Side-chain substitutions in a minibinder against a C2 domain-containing protein

The target was a C2 domain-containing protein from Opisthokonta.

Target sequence: MPNGTLEVIVVEGRDLKDKDLMGQNDAFVEIYIDKKYKQRTTTISNTNNPIWNERFSFNLQKNDETIHFDVYDADLIGRDSIGNCKIKLKHVFDDGKYDEWIKLPSMFGLSSKGQIHIIMNFIPS

Starting binder sequence: GALQRLYQAALRRVRATNREDQAQYRAYKARDEARLRRQGGSRRQRRQARQFLQRQIRGFRQNVQKNFRNDLQNVDRKFRALARALAQ

Co-folded model of the target and the binder:
């Protein structure tokens, strides 16, 4: 049996790093627990502070450990990574909810790649 | 010309991404349906699990469709911006 539903809301991004004065990002987020089964937000054009407010549902099992968020800037021919982060699902299992701003780590902490606001709710089956 | 060929290449990549997303959706659906067939429990529990799963599978499919449309719109927007930048 599934252990329950994980509702994930990708609320917004803030101060997402752009590429060298080439304009602001066209940002979207990929979300997955298992890399083979990804979902993603729409792309919010020309802003480093996108507002998505998009909801996703995952069938959460007890052995699931981590949910991943990969943030991209959409190009005409492909996409470039802005940053990524992950959240340990133990906190959502134990507390039933999660509501945090998460920094997108940069190499060696020299600069911020921005933040994303993630809300999650666990609904046991 | 070159600009038109770039546009067509971008559309081809969006369509290829959509085919990959569709394949991921089909694999997700098949995995979860197989899990449901293996589940025990009462008739009521199995019915609830099936309804819940069907809603989730629909959401995944709708997400794939939405993303394809959004990708096409983004290619159009970027191509128009490029064309404007190349104009006098």
């Amino acid at each position: 049996m599934p252990n329950g539903t994980l509702e994930v809301i990708v609320v917004e991004g803030r101060d997402l790093k752009d590429k060298d004065l080439m304009g602001q990002n066209d940002a979207f987020v990929e979300i997955y627990i298992d890399k083979k089964y990804k979902q993603r937000t729409t792309t919010i054009s020309n802003t480093n502070n996108p507002i998505w407010n998009e909801r996703f549902s995952f069938n959460l099992q007890k052995n699931d450990e981590t949910i991943h968020f990969d943030v991209y800037d959409a190009d005409l021919i492909g996409r470039d990574s802005i940053g990524n982060c992950k959240i340990k699902l133990k906190h959502v299992f134990d507390d039933g909810k999660y509501d945090e701003w998460i920094k997108l780590p940069s190499m060696f902490g020299l600069s911020s790649k921005g933040q994303i606001h993630i809300i999650m709710n666990f609904i046991p089956s | 010309g070159a600009l038109q060929r770039l546009y067509q290449a971008a559309l081809r990549r969006v369509r290829a991404t959509n085919r990959e997303d569709q394949a991921q959706y089909r694999a997700y659906k098949a995995r979860d349906e197989a899990r449901l067939r293996r589940q025990g429990g009462s008739r009521r529990q199995r019915r609830q699990a099936r309804q819940f799963l069907q809603r989730q599978i629909r959401g995944f499919r709708q997400n794939v469709q939405k993303n394809f449309r959004n990708d096409l719109q983004n290619v159009d927007r970027k191509f128009r911006a490029l064309a404007r930048a190349l104009a006098q």

Every structure and every effect on binding described here was computed, not measured.

Round 1. With histidine in place of Gln24, on helix 1, the binder ranked far better than the starting design. The glutamine had rested against target Lys36 alone, whereas the histidine lay across Lys36, Tyr37 and Lys38 and hydrogen-bonded to the Lys36 backbone. Binder Ala27 also reached target Tyr37, and binder Arg31 reached target Asn59 and Gln61, though some packing was lost farther away. A flat ring probably fitted this loop better than a flexible amide. The variant became the incumbent.

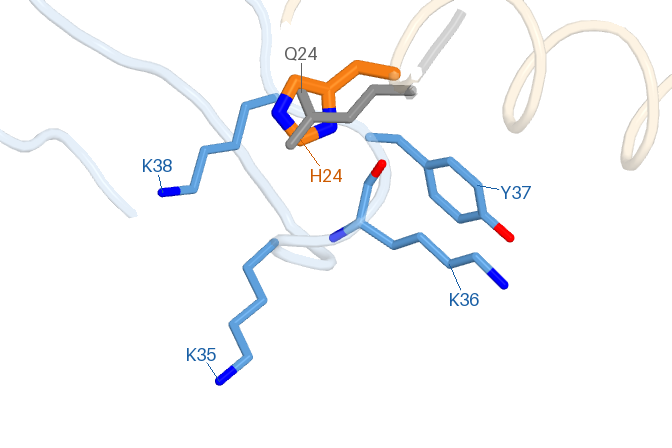
Histidine in place of Gln24 beside target Lys35 to Lys38, with the old side chain gray, the new one orange and target residues blue. Dashes in these pictures mark polar contacts in a single prediction; a bond that most other predictions lack is treated as absent in the text.

Round 2. Aspartate in place of Arg13, together with alanine in place of Asn67 on helix 2, raised computed binding. Asp13 stayed against target Ile77 and hydrogen-bonded to the backbone of Gly78, where the arginine had bonded to that of Ile77. Ala67 gave up a hydrogen bond to the target Arg40 backbone, and binder Asn63 moved its own backbone bond from target Arg40 to target Arg55. Shorter side chains may have let the helices settle more comfortably, but neither substitution could be credited alone. Both were carried forward.

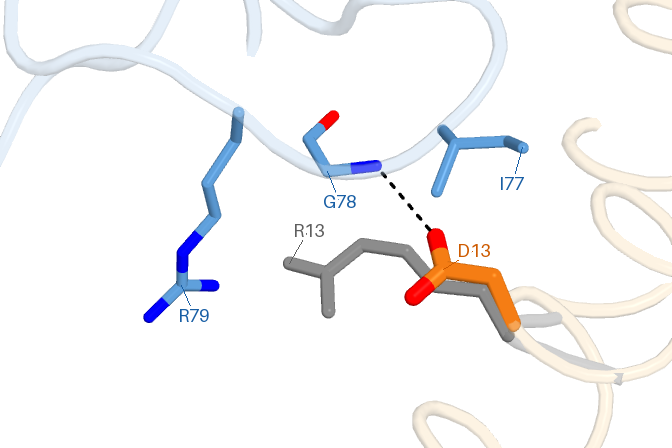
Aspartate in place of Arg13, with target Ile77, Gly78 and Arg79.

Round 3. Glutamine in place of Lys66 left the ranking about where it was. Both side chains leaned on target Thr42, a contact that apparently needed no positive charge. The incumbent stood.

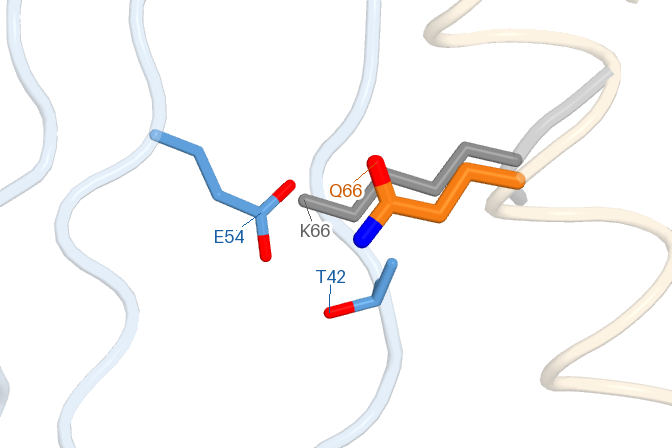
Glutamine in place of Lys66, near target Thr42 and Glu54.

Round 4. Serine in place of Thr17 and leucine in place of Asp21 were expected to make little difference to affinity. Position 17 only grazed target Arg40 in either form, while Leu21 exchanged the aspartate's salt bridge with that arginine for nonpolar contact. Packing along the arginine may have made up for the lost charge pair. Neither substitution was kept.

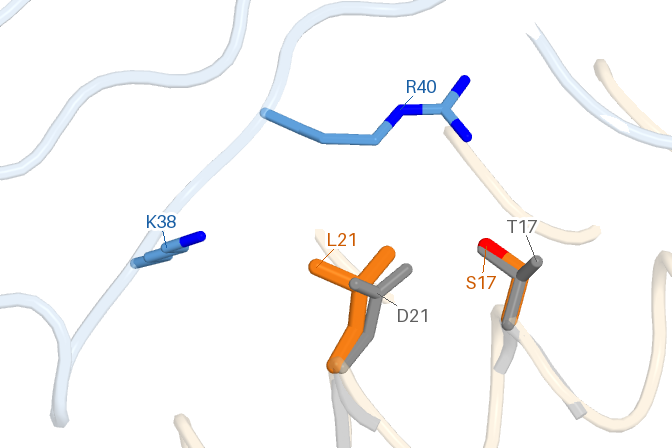
Leucine in place of Asp21 and serine in place of Thr17, with target Lys38 and Arg40.

Round 5. Leucine in place of Arg35 ranked level with the incumbent and was set aside. The arginine had hydrogen-bonded to the backbone of target Leu60, whereas the leucine merely brushed target Gln61. That bond seemed to be worth little.

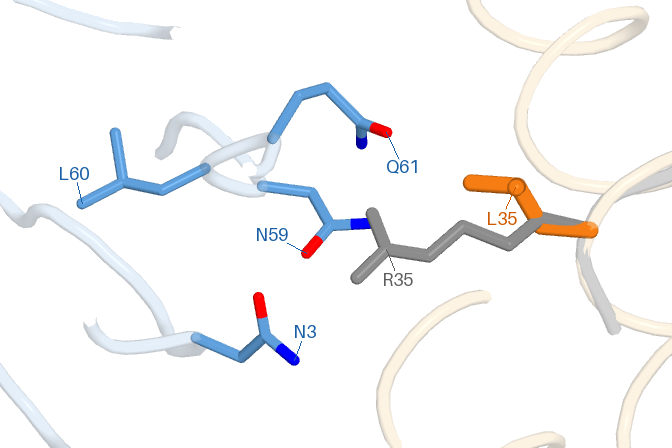
Leucine in place of Arg35, with target Asn3, Asn59, Leu60 and Gln61.

Round 6. With methionine in place of Ala10 and glutamine in place of Lys78, computed binding held steady. Both positions still touched target Leu76, although binder Leu6 no longer did. Gln78 replaced the lysine's salt bridge to target Asp26 with a hydrogen bond and lost the bond to the target Ala74 backbone. A neutral donor may have sufficed there, or the two substitutions may have offset each other. The incumbent was retained.

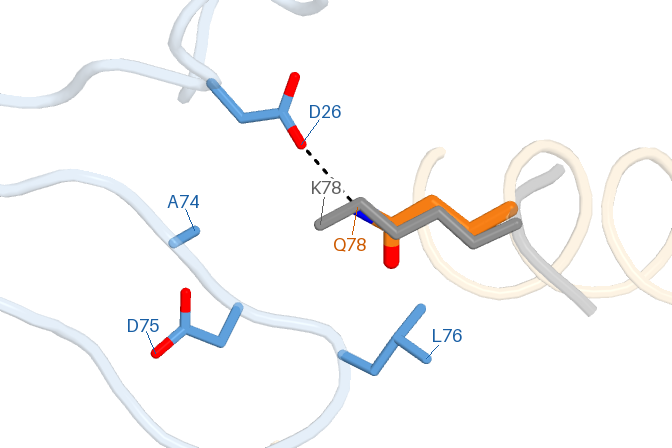
Glutamine in place of Lys78, with target Asp26, Ala74, Asp75 and Leu76.

Round 7. Lysine in place of Arg77 had no appreciable effect on the ranking. The arginine's hydrogen bond to target Ser45 disappeared and the lysine found no lasting partner, which suggested a dispensable contact. Arg77 stayed.

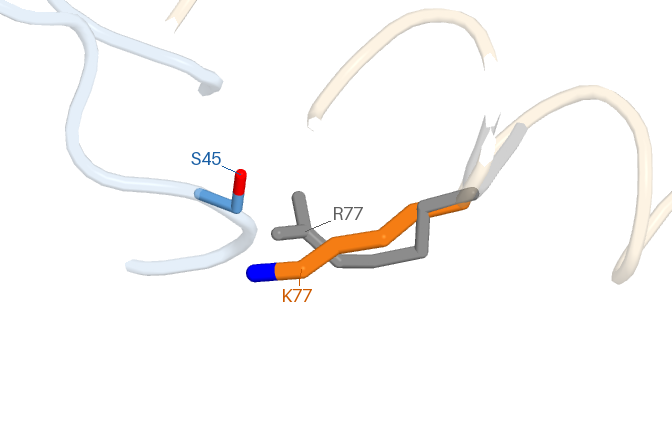
Lysine in place of Arg77, near target Ser45.

Round 8. Tryptophan in place of Tyr28 was expected to enhance affinity. Like the tyrosine, it lay against target Tyr37. On helix 2, binder Gln56 traded a hydrogen bond with target Thr5 for one with Ser57, and binder Asn63 drew away from target Phe56. Since position 28 kept the same partner, a plausible reading was that the broader indole covered the target's aromatic ring more fully. This design became the incumbent.

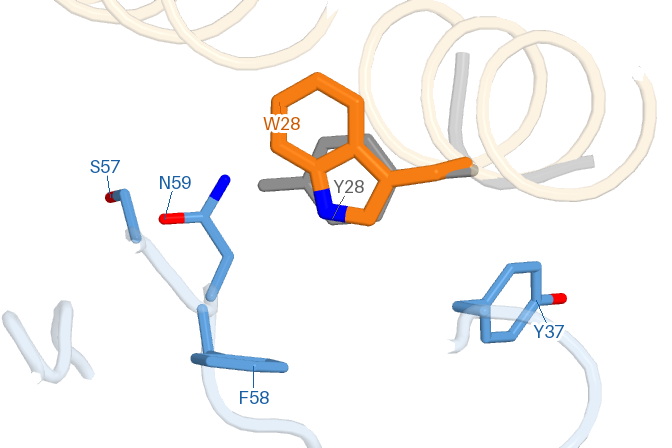
Tryptophan in place of Tyr28, with target Tyr37, Ser57, Phe58 and Asn59.

Round 9. Glutamate in place of Phe52 ranked about the same as the incumbent. The phenyl ring's contact with target Thr5 was lost, and the new carboxylate sat near the like charge of target Glu7. However, binder Arg55 formed a salt bridge with that same Glu7, perhaps cancelling the cost. Phe52 was retained.

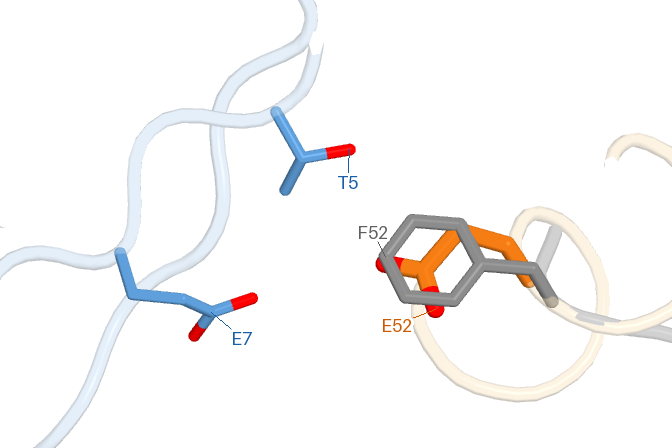
Glutamate in place of Phe52, beside target Thr5 and Glu7.

Round 10. Valine in place of Ala67 left computed binding essentially unchanged. It filled out against target Arg40 and Thr42, which the alanine had scarcely reached. Meanwhile binder Asn63 returned from the backbone of target Arg55 to that of Arg40, and binder Asp21 lost its packing against Arg40. The added bulk seemed to rearrange contacts for no net benefit, and it was not adopted.

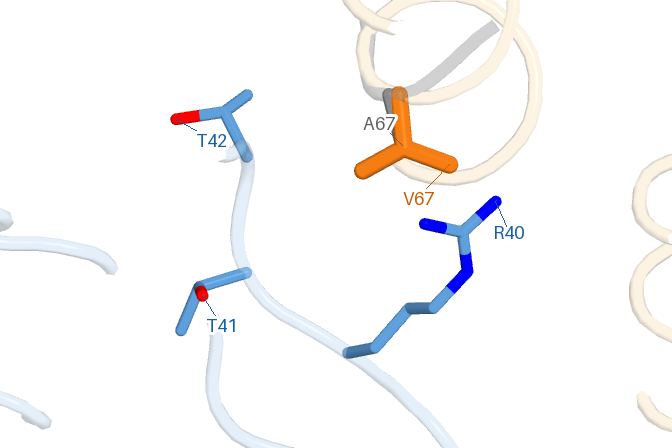
Valine in place of Ala67, with target Arg40, Thr41 and Thr42.

Round 11. Asparagine in place of Asp13 was predicted to be neutral for affinity. The amide still met target Ile77 but lacked the hydrogen bond to the Gly78 backbone. Neither that bond nor the negative charge therefore looked essential, and any contribution from this position in round 2 more likely came from removing the arginine. Asp13 remained.

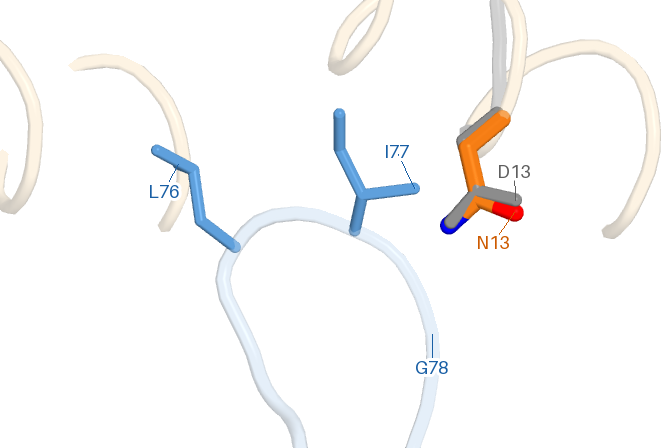
Asparagine in place of Asp13, with target Leu76, Ile77 and Gly78.

Round 12. Tryptophan in place of His24, paired with serine in place of Asn70, ranked alongside the incumbent. The indole kept the histidine's contact with target Lys38 but left Lys36 and Tyr37 for Glu30. Ser70 reproduced the asparagine's contact with target Thr42 and its hydrogen bond to the Thr43 backbone. Position 24 appeared to accept a larger ring, at least in this pairing. Neither substitution went forward.

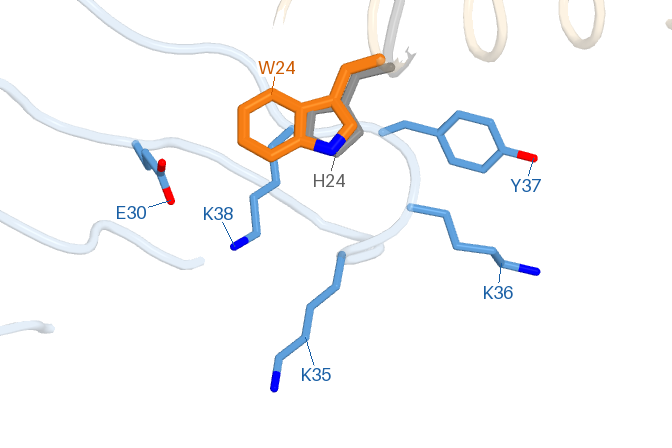
Tryptophan in place of His24, with target Glu30 and Lys35 to Lys38.

Round 13. With glutamate in place of Asp71, computed binding hardly moved. The longer acid preserved the salt bridge to target Arg40, lay against that side chain and added a hydrogen bond to target Thr43. Binder Asp21, however, lost its hold on Arg40, so the two acids may have been competing for one arginine. The incumbent stood.

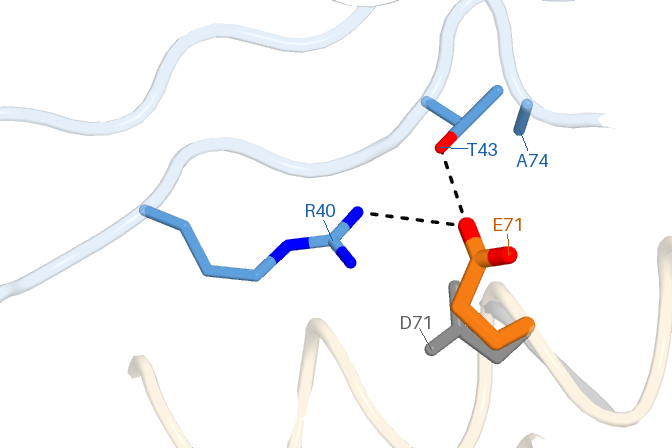
Glutamate in place of Asp71, with target Arg40, Thr43 and Ala74.

Round 14. Asparagine in place of Arg77 ranked neither better nor worse and was dropped. In this incumbent the arginine only skimmed target Ser45, and the asparagine made no persistent contact. As in round 7, little seemed to depend on this position.

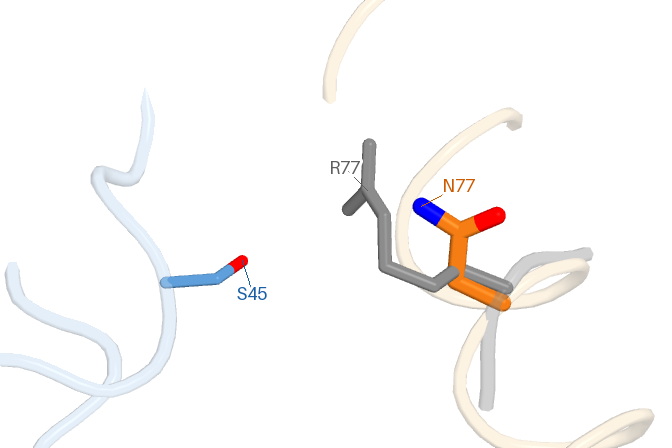
Asparagine in place of Arg77, near target Ser45.

Round 15. Asparagine in place of Asp32 and arginine in place of Lys66 were expected to leave affinity much as it was. Asn32 touched and hydrogen-bonded to target Asn59 just as the aspartate had. Arg66 stayed on target Thr42 and added a salt bridge to target Glu54, which may have repaid little more than the cost of displacing water. Neither was kept.

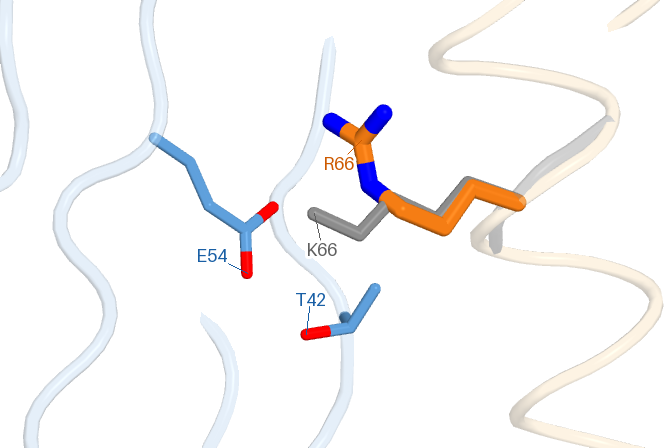
Arginine in place of Lys66, with target Thr42 and Glu54.

Round 16. Glutamate in place of Ala27 and leucine in place of Phe79 produced no real shift in the ranking. Glu27 lay against target Tyr37, as the alanine had. Leu79 made fuller contact with target Leu76 than the phenylalanine did, and binder Val75 joined it. The contacts did not explain why this extra packing brought no gain. The incumbent was unchanged.

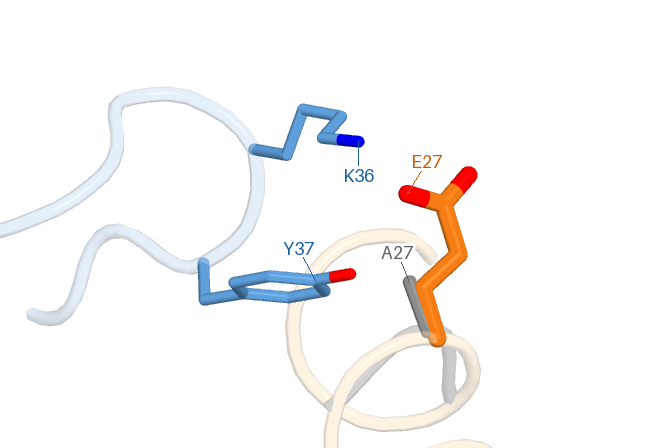
Glutamate in place of Ala27, beside target Lys36 and Tyr37.

Round 17. Leucine in place of Arg35, now in the design carrying Trp28, again left computed binding level. Here the arginine rested against target Gln61, which the leucine hardly reached. The contact appeared as expendable as the hydrogen bond in round 5, and the substitution was not retained.

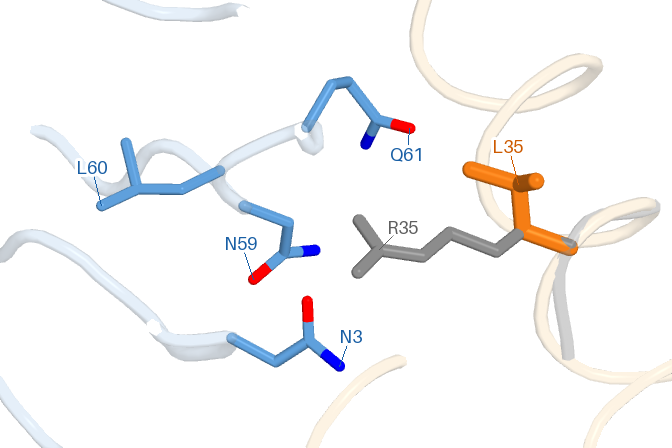
Leucine in place of Arg35, with target Asn3, Asn59, Leu60 and Gln61.

The best design overall was the incumbent from round 8, which carried Asp13, His24, Trp28 and Ala67. It ranked far better than the start, and its interface was predicted with confidence.

Final binder sequence: GALQRLYQAALRDVRATNREDQAHYRAWKARDEARLRRQGGSRRQRRQARQFLQRQIRGFRQNVQKAFRNDLQNVDRKFRALARALAQ

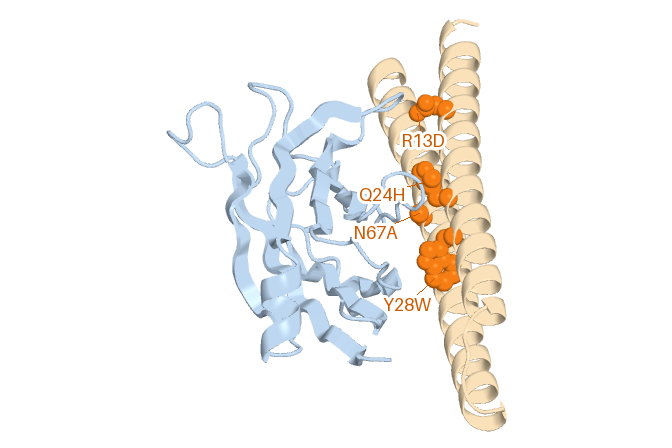
The whole final complex, with the target pale blue, the binder pale orange and the side chains that differ from the start as orange spheres.

Above all, the predictions favored rings on helix 1 facing the target loop from Lys36 to Lys38. Histidine at binder position 24 gave a large gain and tryptophan at 28 a further one, with binder Ala27 and Arg31 completing the cluster around target Tyr37. They also favored replacing Arg13 and Asn67 as a pair, with a short polar side chain at 13 (aspartate or asparagine) and a small nonpolar one at 67 (alanine or valine).

Elsewhere in the modelled interface, binder Leu6 and Ala10 offered nonpolar surface to target Leu76, binder Asp21 and Asp71 paired with target Arg40, and binder Lys78 paired with target Asp26. Binder Asp32, Gln56, Asn63, Asn70 and Asn74 supplied hydrogen bonds, while binder Phe52 and Phe60 covered target Thr5 and Gln39. Several of these positions were never varied, so their ideal side chains remained unknown.

No round ranked clearly worse, so the main things to avoid were the starting choices: glutamine at 24, tyrosine at 28, and Arg13 combined with Asn67. Binder positions 35, 66 and 77 were indifferent to the residues tried, and the predictions gave no reward for an added salt bridge to target Glu54, a longer acid at target Arg40 or more packing around target Leu76.